# Minibinder interface with an archaeal conjugal transfer protein

This site asks one small protein to complement several kinds of surface at once. The target, a conjugal transfer protein from Archaea, presents strands with accessible backbone groups, an aromatic loop, and helices where hydrophobic side chains lie beside arginines. A binder has to cover the nonpolar patches without leaving nearby charges and hydrogen-bonding groups buried and unpaired.

Target sequence: MLIDDRIYRLIKLLLYTAKDENTEVTATKLQKIFFLLEKEKGIQLGLDFKPWFFGPYSSKLQDYIDKLIESGEVDVEEEEVRDPLSGAIIGYKRNYVLKSELKPEEEEKEIEMFFREWVKKSRTEILNYVYKKYPEYAKYSMIRDKVLSRLQE

Starting binder, a helical minibinder of 66 residues: GLDDLNPRERKQVMSAYKYVVRLFKRAKTGGVSKKDIENVYDLMDSFNPKQQLVLMSMALEYLKSN

The predicted pose of the binder on its target:
Amino acid sequence: MLIDDRIYRLIKLLLYTAKDENTEVTATKLQKIFFLLEKEKGIQLGLDFKPWFFGPYSSKLQDYIDKLIESGEVDVEEEEVRDPLSGAIIGYKRNYVLKSELKPEEEEKEIEMFFREWVKKSRTEILNYVYKKYPEYAKYSMIRDKVLSRLQE
Amino acid sequence: GLDDLNPRERKQVMSAYKYVVRLFKRAKTGGVSKKDIENVYDLMDSFNPKQQLVLMSMALEYLKSN
């Protein structure tokens, strides 16, 4: 299987598990779970994760996701983000949803179980794990660190 | 900067920036909620990397000046 086809397949498999577990997947969760796949399962996809403001980020992975959206295999569902004081819309959270049919294969079972475990965790849980285990990827998280450290009561 | 964004993107990033600035001010007094924390992550998932860079650059500039 060509590496591109494997990456497309794995993205769809991740989104399949999220759908089956009735959990949300945003860019943050998808990016961090693929980072952990490369780091902890030894699966080398050549995604070239780099530190970014909110932990490890791969623009290559985003390109694969964008192509799946363009083909109609993945859909984007938007949810308003509102300021709790003013009620103003401050953003539109984008959730990825698998639209194509996928049947997991037996040889994918180990990866499927890994994805299923992680898609059940919240963004905060995943980011905290990544930050603790791989602090070199948090070096551009200065804004998050300042905001989060001041937000902890 | 902001001039790399279309007008709709600029409006959205500015609204988020104002909110983040308010969080910085409230954090000094200990008044930031769990919902505010979730909103920061939701904003991260509302913006592409270019928009995130613009927002974070503006927030960092605010912190340098304040």
């Amino acid at each position: 299987m060509l590496i591109d086809d494997r990456i497309y397949r794995l993205i769809k498999l991740l989104l399949y598990t999220a759908k089956d577990e009735n959990t949300e997947v945003t860019a943050t969760k998808l990016q961090k779970i693929f980072f952990l796949l490369e780091k902890e399962k030894g699966i080398q996809l050549g995604l070239d994760f780099k530190p970014w403001f909110f932990g490890p980020y791969s623009s290559k992975l985003q390109d694969y996701i964008d192509k799946l959206i363009e083909s109609g295999e993945v859909d984007v569902e938007e949810e308003e983000v509102r300021d709790p004081l003013s009620g103003a819309i401050i953003g539109y959270k984008r959730n990825y949803v698998l639209k194509s049919e996928l049947k997991p294969e037996e040889e994918e079972k180990e990866i499927e179980m890994f994805f299923r475990e992680w898609v059940k965790k919240s963004r905060t849980e995943i980011l905290n794990y990544v930050y603790k285990k791989y602090p070199e990827y948090a070096k551009y998280s200065m804004i998050r660190d300042k905001v989060l450290s001041r937000l902890q009561e | 900067g902001l001039d790399d964004l279309n007008p709709r993107e600029r409006k959205q990033v500015m609204s988020a920036y104002k909110y983040v600035v308010r969080l910085f001010k409230r954090a000094k007094t200990g008044g930031v909620s769990k919902k505010d924390i979730e909103n920061v992550y939701d904003l991260m998932d509302s913006f592409n990397p270019k928009q995130q860079l613009v927002l974070m650059s503006m927030a960092l500039e605010y912190l340098k000046s304040n």

All structures here are predicted, and every binding outcome is inferred from them rather than measured. Each variant carries a mutation in the binder and is compared with the parent sequence, meaning the best design up to that point.

## Contacts with the target's helices and Asp83 loop

Lys28Ser shortens a lysine in binder helix 1 that only grazes target Arg150. Introducing it leaves predicted affinity essentially unchanged, and the parent sequence stays. The serine makes no lasting contact with the target. Any repulsion between the two positive side chains is probably too weak for its removal to matter.

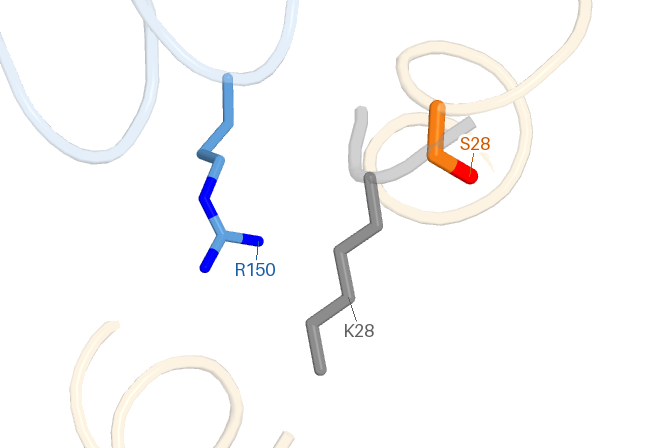
Lys28Ser near target Arg150, with the old side chain in gray, the new one in orange and the target residue in blue. In every panel, a dashed line is a polar contact in that particular model; some don't hold up in repeat predictions, and the text doesn't count them.

Tyr41Glu replaces a helix 2 ring that rests against target Leu127 and Leu148, at a position whose backbone hydrogen-bonds to target Arg123. Per the model, binding moves neither up nor down, so the tyrosine stays. Glutamate keeps the backbone bond and trades the leucine contacts for a hydrogen bond to target Thr124, which may offset the lost packing.

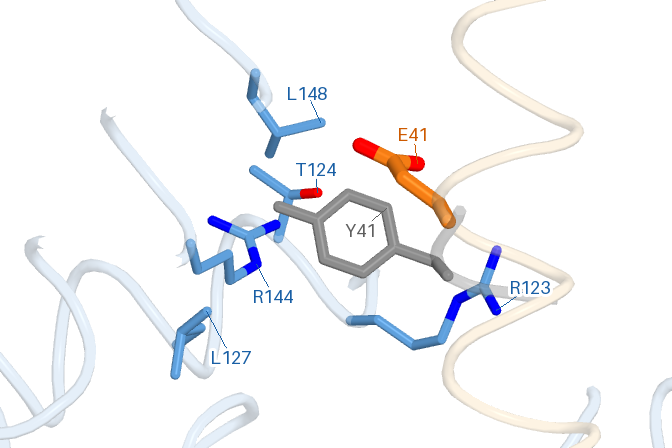
Tyr41Glu with target Arg123, Thr124, Leu127 and Leu148.

Tyr19Arg puts a positive charge in helix 1, where the tyrosine lies across target Asp83, Pro84 and Ile90. The mutation is predicted to be affinity-neutral and is not carried forward. Arginine loses Pro84 but still reaches Ile90 and forms a salt bridge with Asp83. Its long aliphatic stem and charged tip seem to stand in for the ring, although several contacts elsewhere also shift.

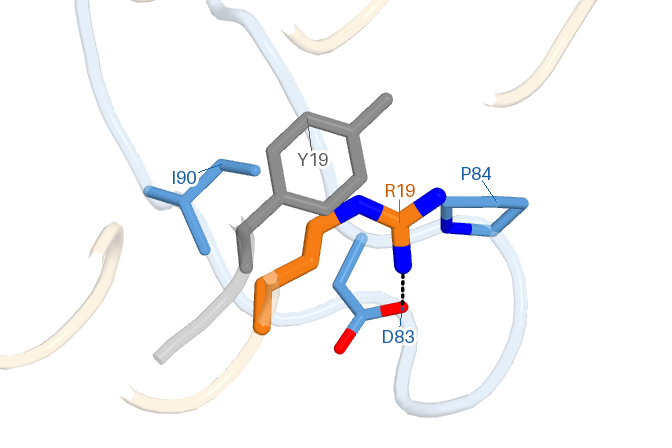
Tyr19Arg with target Asp83, Pro84 and Ile90.

Tyr19Thr places a short, branched residue at the same position, facing target Asp83, Pro84 and Ile90. With it applied, predicted binding is greatly reduced, and the tyrosine is retained. Threonine touches only Ile90, and binder residues 41, 42 and 46 each lose a contact. Since arginine gives up Pro84 at no apparent cost, the likely problem is that threonine is too short to engage Asp83 either.

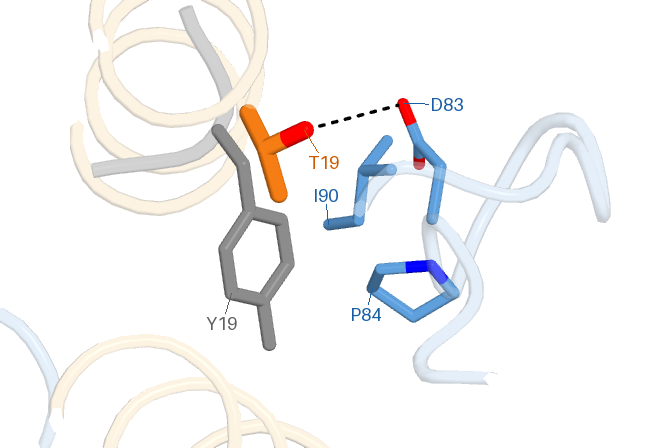
Tyr19Thr with target Asp83, Pro84 and Ile90.

Tyr41Gln substitutes a neutral amide for the ring that covers target Leu127 and Leu148. This variant is predicted to bind about as well as the parent sequence, which is kept. Like glutamate, glutamine preserves the backbone bond to target Arg123 and adds a hydrogen bond to target Thr124. Together, the two variants suggest that position 41 needs neither a ring nor a particular charge.

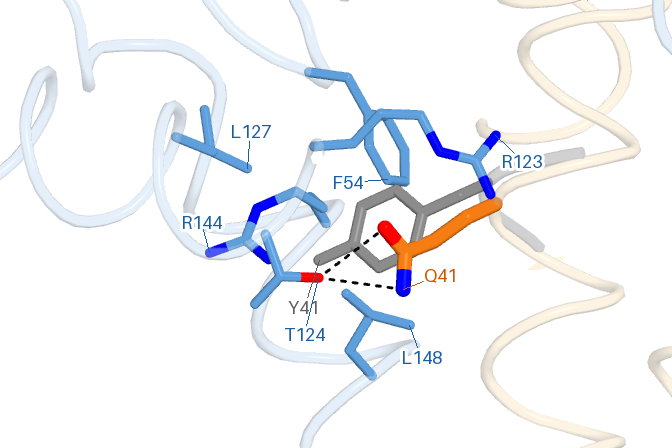
Tyr41Gln with target Arg123, Thr124, Leu127 and Leu148.

## The target's strands

Leu43Ile moves the branch point of a helix 2 side chain that contacts target Ile90. Introducing it increases predicted affinity, and this variant becomes the parent sequence. Isoleucine meets target Val81 and Gly91 as well as Ile90. Branching closer to the backbone probably fits this nonpolar patch better with no added volume. The gain comes even though neighboring binder Asp42 loses its salt bridge to target Lys93.

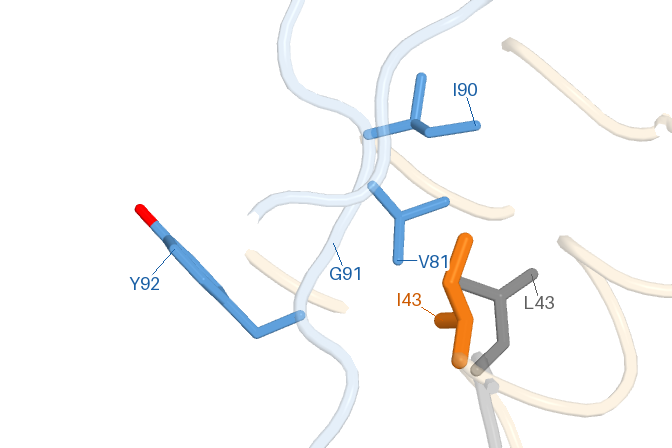
Leu43Ile with target Val81, Ile90, Gly91 and Tyr92.

Ala16Tyr adds a large ring in helix 1, where alanine just brushes target Ile90. Modelled binding moves downward, so the alanine stays. Despite its size, tyrosine also makes only marginal contact with Ile90. Elsewhere, binder Val40 replaces Leu23 against target Leu151, and binder Asp45 loses a hydrogen bond to the backbone of target Ala27. The local contacts do not explain the decline, though the extra bulk may disturb how the helices sit.

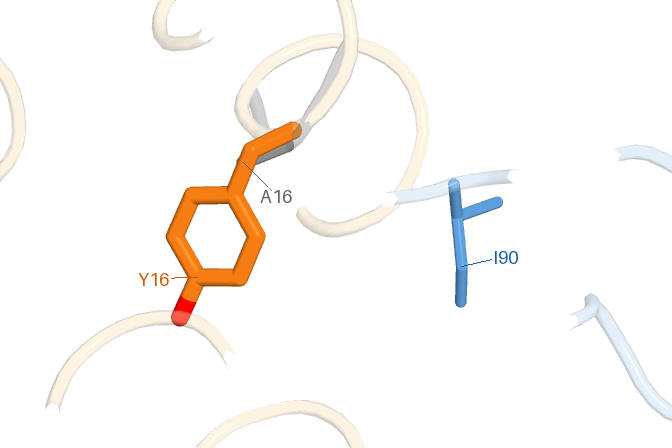
Ala16Tyr beside target Ile90.

Gln12Glu gives a negative charge to a helix 1 position that has no consistent target partner. The prediction classes it as affinity-enhancing, and it joins Leu43Ile in the parent sequence. Glutamate forms a salt bridge with target Arg94, and binder Ser46 gains a hydrogen bond to that arginine's backbone. Glutamine and glutamate are nearly the same shape, so charge pairing is the likely cause.

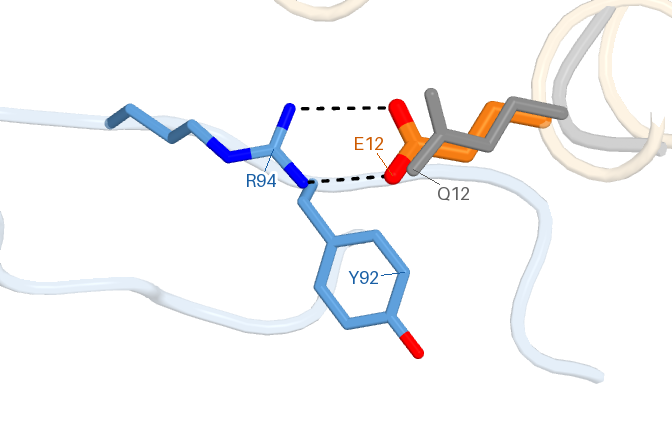
Gln12Glu with target Tyr92 and Arg94.

Arg8Lys alters a helix 1 residue that forms a salt bridge with target Glu78 while lying close to the like charge of target Arg94. With it applied, binding is expected to be maintained, and the arginine is kept. Lysine loses the salt bridge and remains near Arg94, which suggests that the Glu78 pairing contributes little.

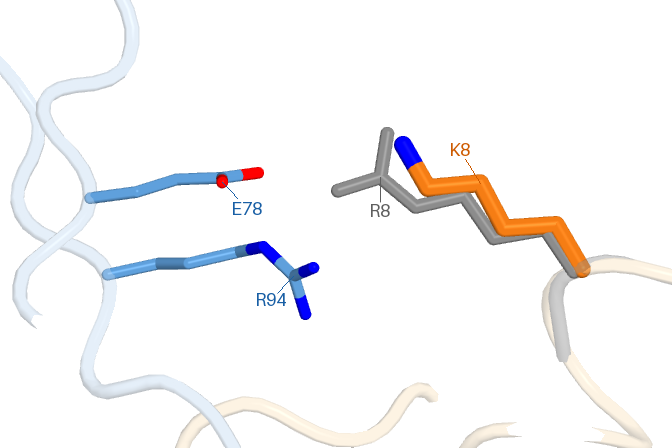
Arg8Lys with target Glu78 and Arg94.

## The target's aromatic loop

Leu53Met puts a flexible, unbranched chain in helix 3, where leucine lies against target Trp52 and Phe53. The variant is computed to be an equally effective binder and is not adopted. Methionine keeps only the Trp52 contact, so partial coverage of these rings appears sufficient from this position.

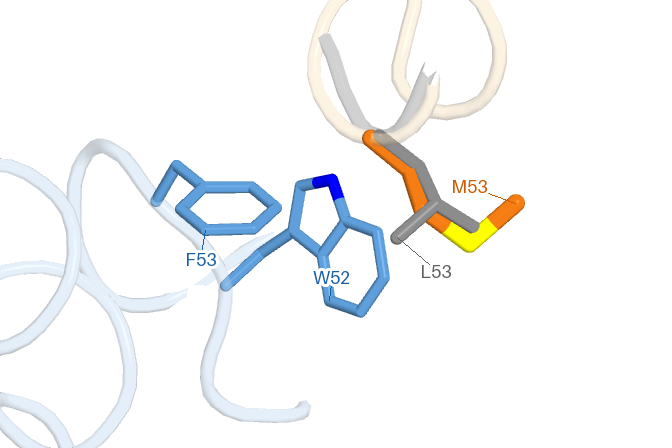
Leu53Met with target Trp52 and Phe53.

Met44Leu makes the opposite exchange in helix 2, at a residue touching target Phe54. Introducing it leaves predicted affinity about where it was, and methionine stays. Leucine holds Phe54 and also reaches target Arg144, while binder Ser46 loses its bond to the backbone of target Arg94. These changes may cancel, or either hydrophobic residue may simply fill the space adequately.

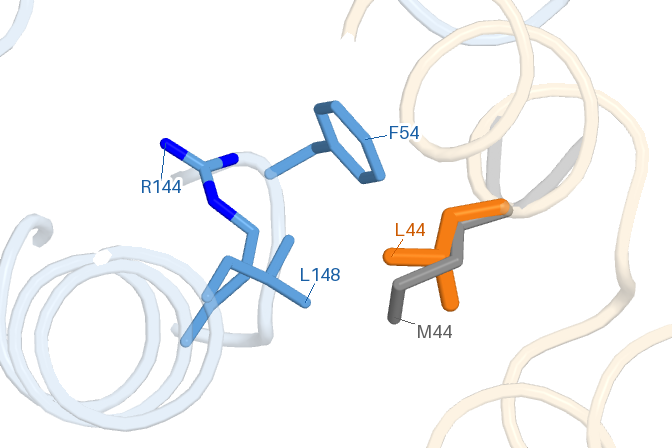
Met44Leu with target Phe54, Arg144 and Leu148.

## The Asp83 loop and its flanking strands

Arg22His replaces a helix 1 arginine that is salt-bridged to target Asp83. Per the model, binding neither rises nor falls, and the parent sequence stands. Histidine, shorter and mostly uncharged, finds no stable partner on the target. Binder Arg26 now pairs with Asp83, however, and binder Gln52 hydrogen-bonds to target Trp52. The arginine one helical turn away plausibly covers the loss.

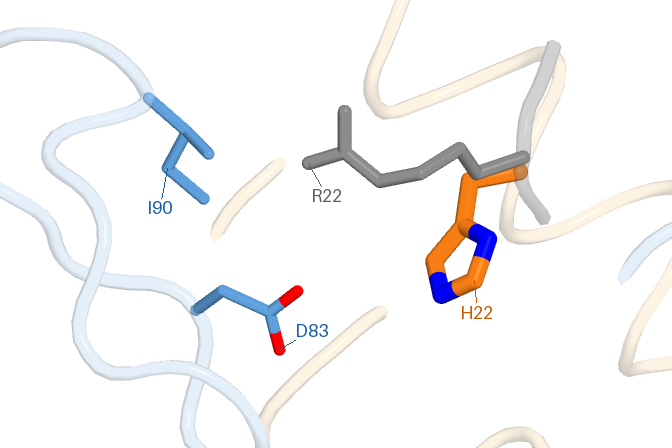
Arg22His with target Asp83 and Ile90.

Ser15Thr adds a methyl group to a helix 1 residue in glancing contact with target Ile90. It is predicted to enhance affinity and is carried into the parent sequence. Threonine settles against Ile90, and binder Lys35 gains a contact with target Pro84. The methyl probably fills a small gap beside the isoleucine, burying more nonpolar surface while preserving the hydroxyl.

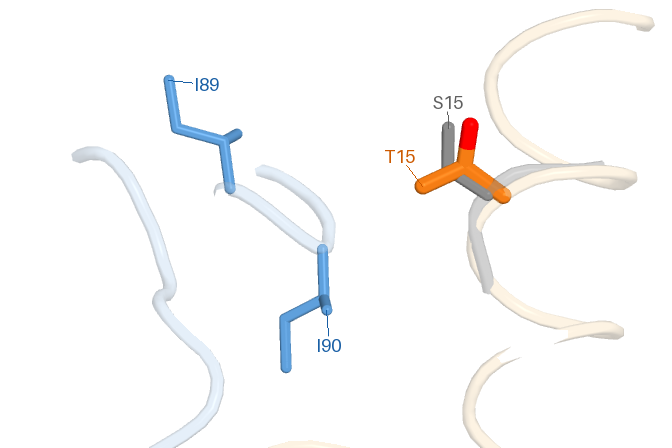
Ser15Thr with target Ile89 and Ile90.

Ser46Gly removes the side chain of a helix 2 residue that hydrogen-bonds to the backbone of target Tyr92 and leans on target Arg94. With it applied, predicted binding is enhanced, and this variant becomes the parent sequence. Glycine bonds to Arg94 through its own backbone, while binder Glu12 and Asp42 gain packing against target Tyr92 and Lys93, respectively. Glycine usually costs helix stability, but here it may let the helix sit closer to the strand.

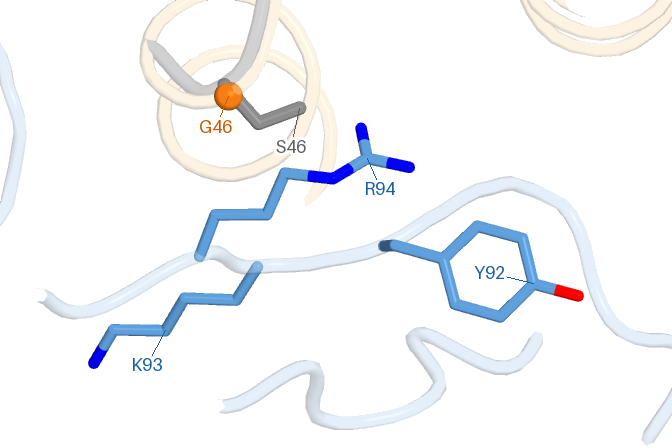
Ser46Gly with target Tyr92, Lys93 and Arg94.

Lys35Glu reverses the charge of a helix 2 residue resting on target Pro84. This variant is predicted to bind as effectively as the parent sequence, so lysine remains. Glutamate keeps the proline contact, which presumably relies on the methylene groups common to both residues. Elsewhere, binder Glu38 gains a salt bridge to target Arg123, and binder Asp45 loses contact with target Phe54.

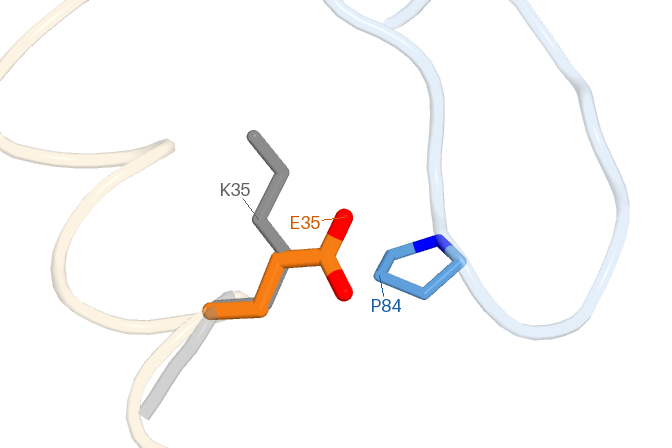
Lys35Glu beside target Pro84.

Arg8Lys recurs in a parent sequence that now includes Thr15 and Gly46, with the arginine still paired to target Glu78 and close to target Arg94. Introducing it again leaves predicted affinity unchanged, and it is not kept. As before, lysine drops the salt bridge and stays near Arg94, supporting the inference that this pairing is dispensable.

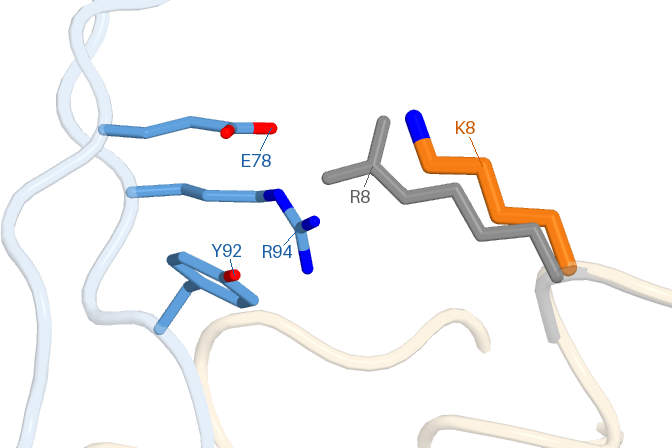
Arg8Lys with target Glu78, Tyr92 and Arg94.

## The interface as a whole

The best design is Gln12Glu/Ser15Thr/Leu43Ile/Ser46Gly. It ranks far above the starting binder in predicted binding, and its interface is modelled with confidence.

Its sequence: GLDDLNPRERKEVMTAYKYVVRLFKRAKTGGVSKKDIENVYDIMDGFNPKQQLVLMSMALEYLKSN

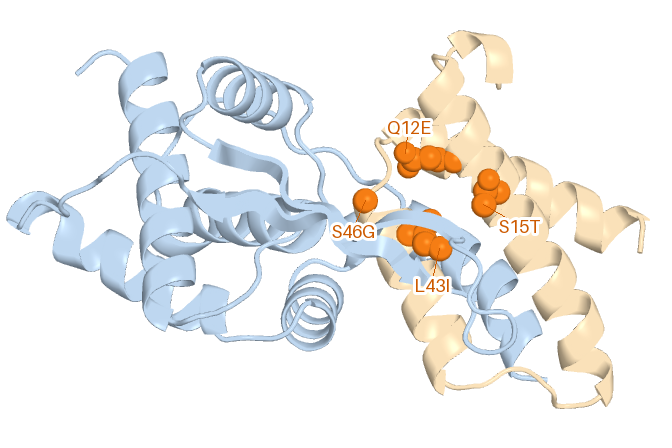
The final complex, with the target in pale blue, the binder in pale orange and side chains that differ from the start as orange spheres.

The predictions favor a close fit to the target's strands, around Val81 and from Ile90 to Arg94. On the binder, that means isoleucine at 43 and threonine at 15 against the nonpolar patch, glutamate at 12 to pair with target Arg94, and glycine at 46 where helix meets strand. Position 19 appears to need a side chain long enough to span target Asp83 and Ile90, such as tyrosine or arginine.

Around this center, binder Asp42 and Asp45 pair with target Arg123, and Asp45 also hydrogen-bonds to target Thr26 and Thr28. Binder Leu23, Phe24, Val40 and Leu60 cover the patch formed by target Val147, Leu148 and Leu151. No variant tests these positions, so their roles rest on modelled contacts alone. Facing the aromatic loop, either leucine or methionine serves at binder 44 and 53, and positions 8, 22, 28, 35 and 41 tolerate the substitutions tried. The predictions argue against a short residue such as threonine at binder 19 and a bulky one such as tyrosine at binder 16.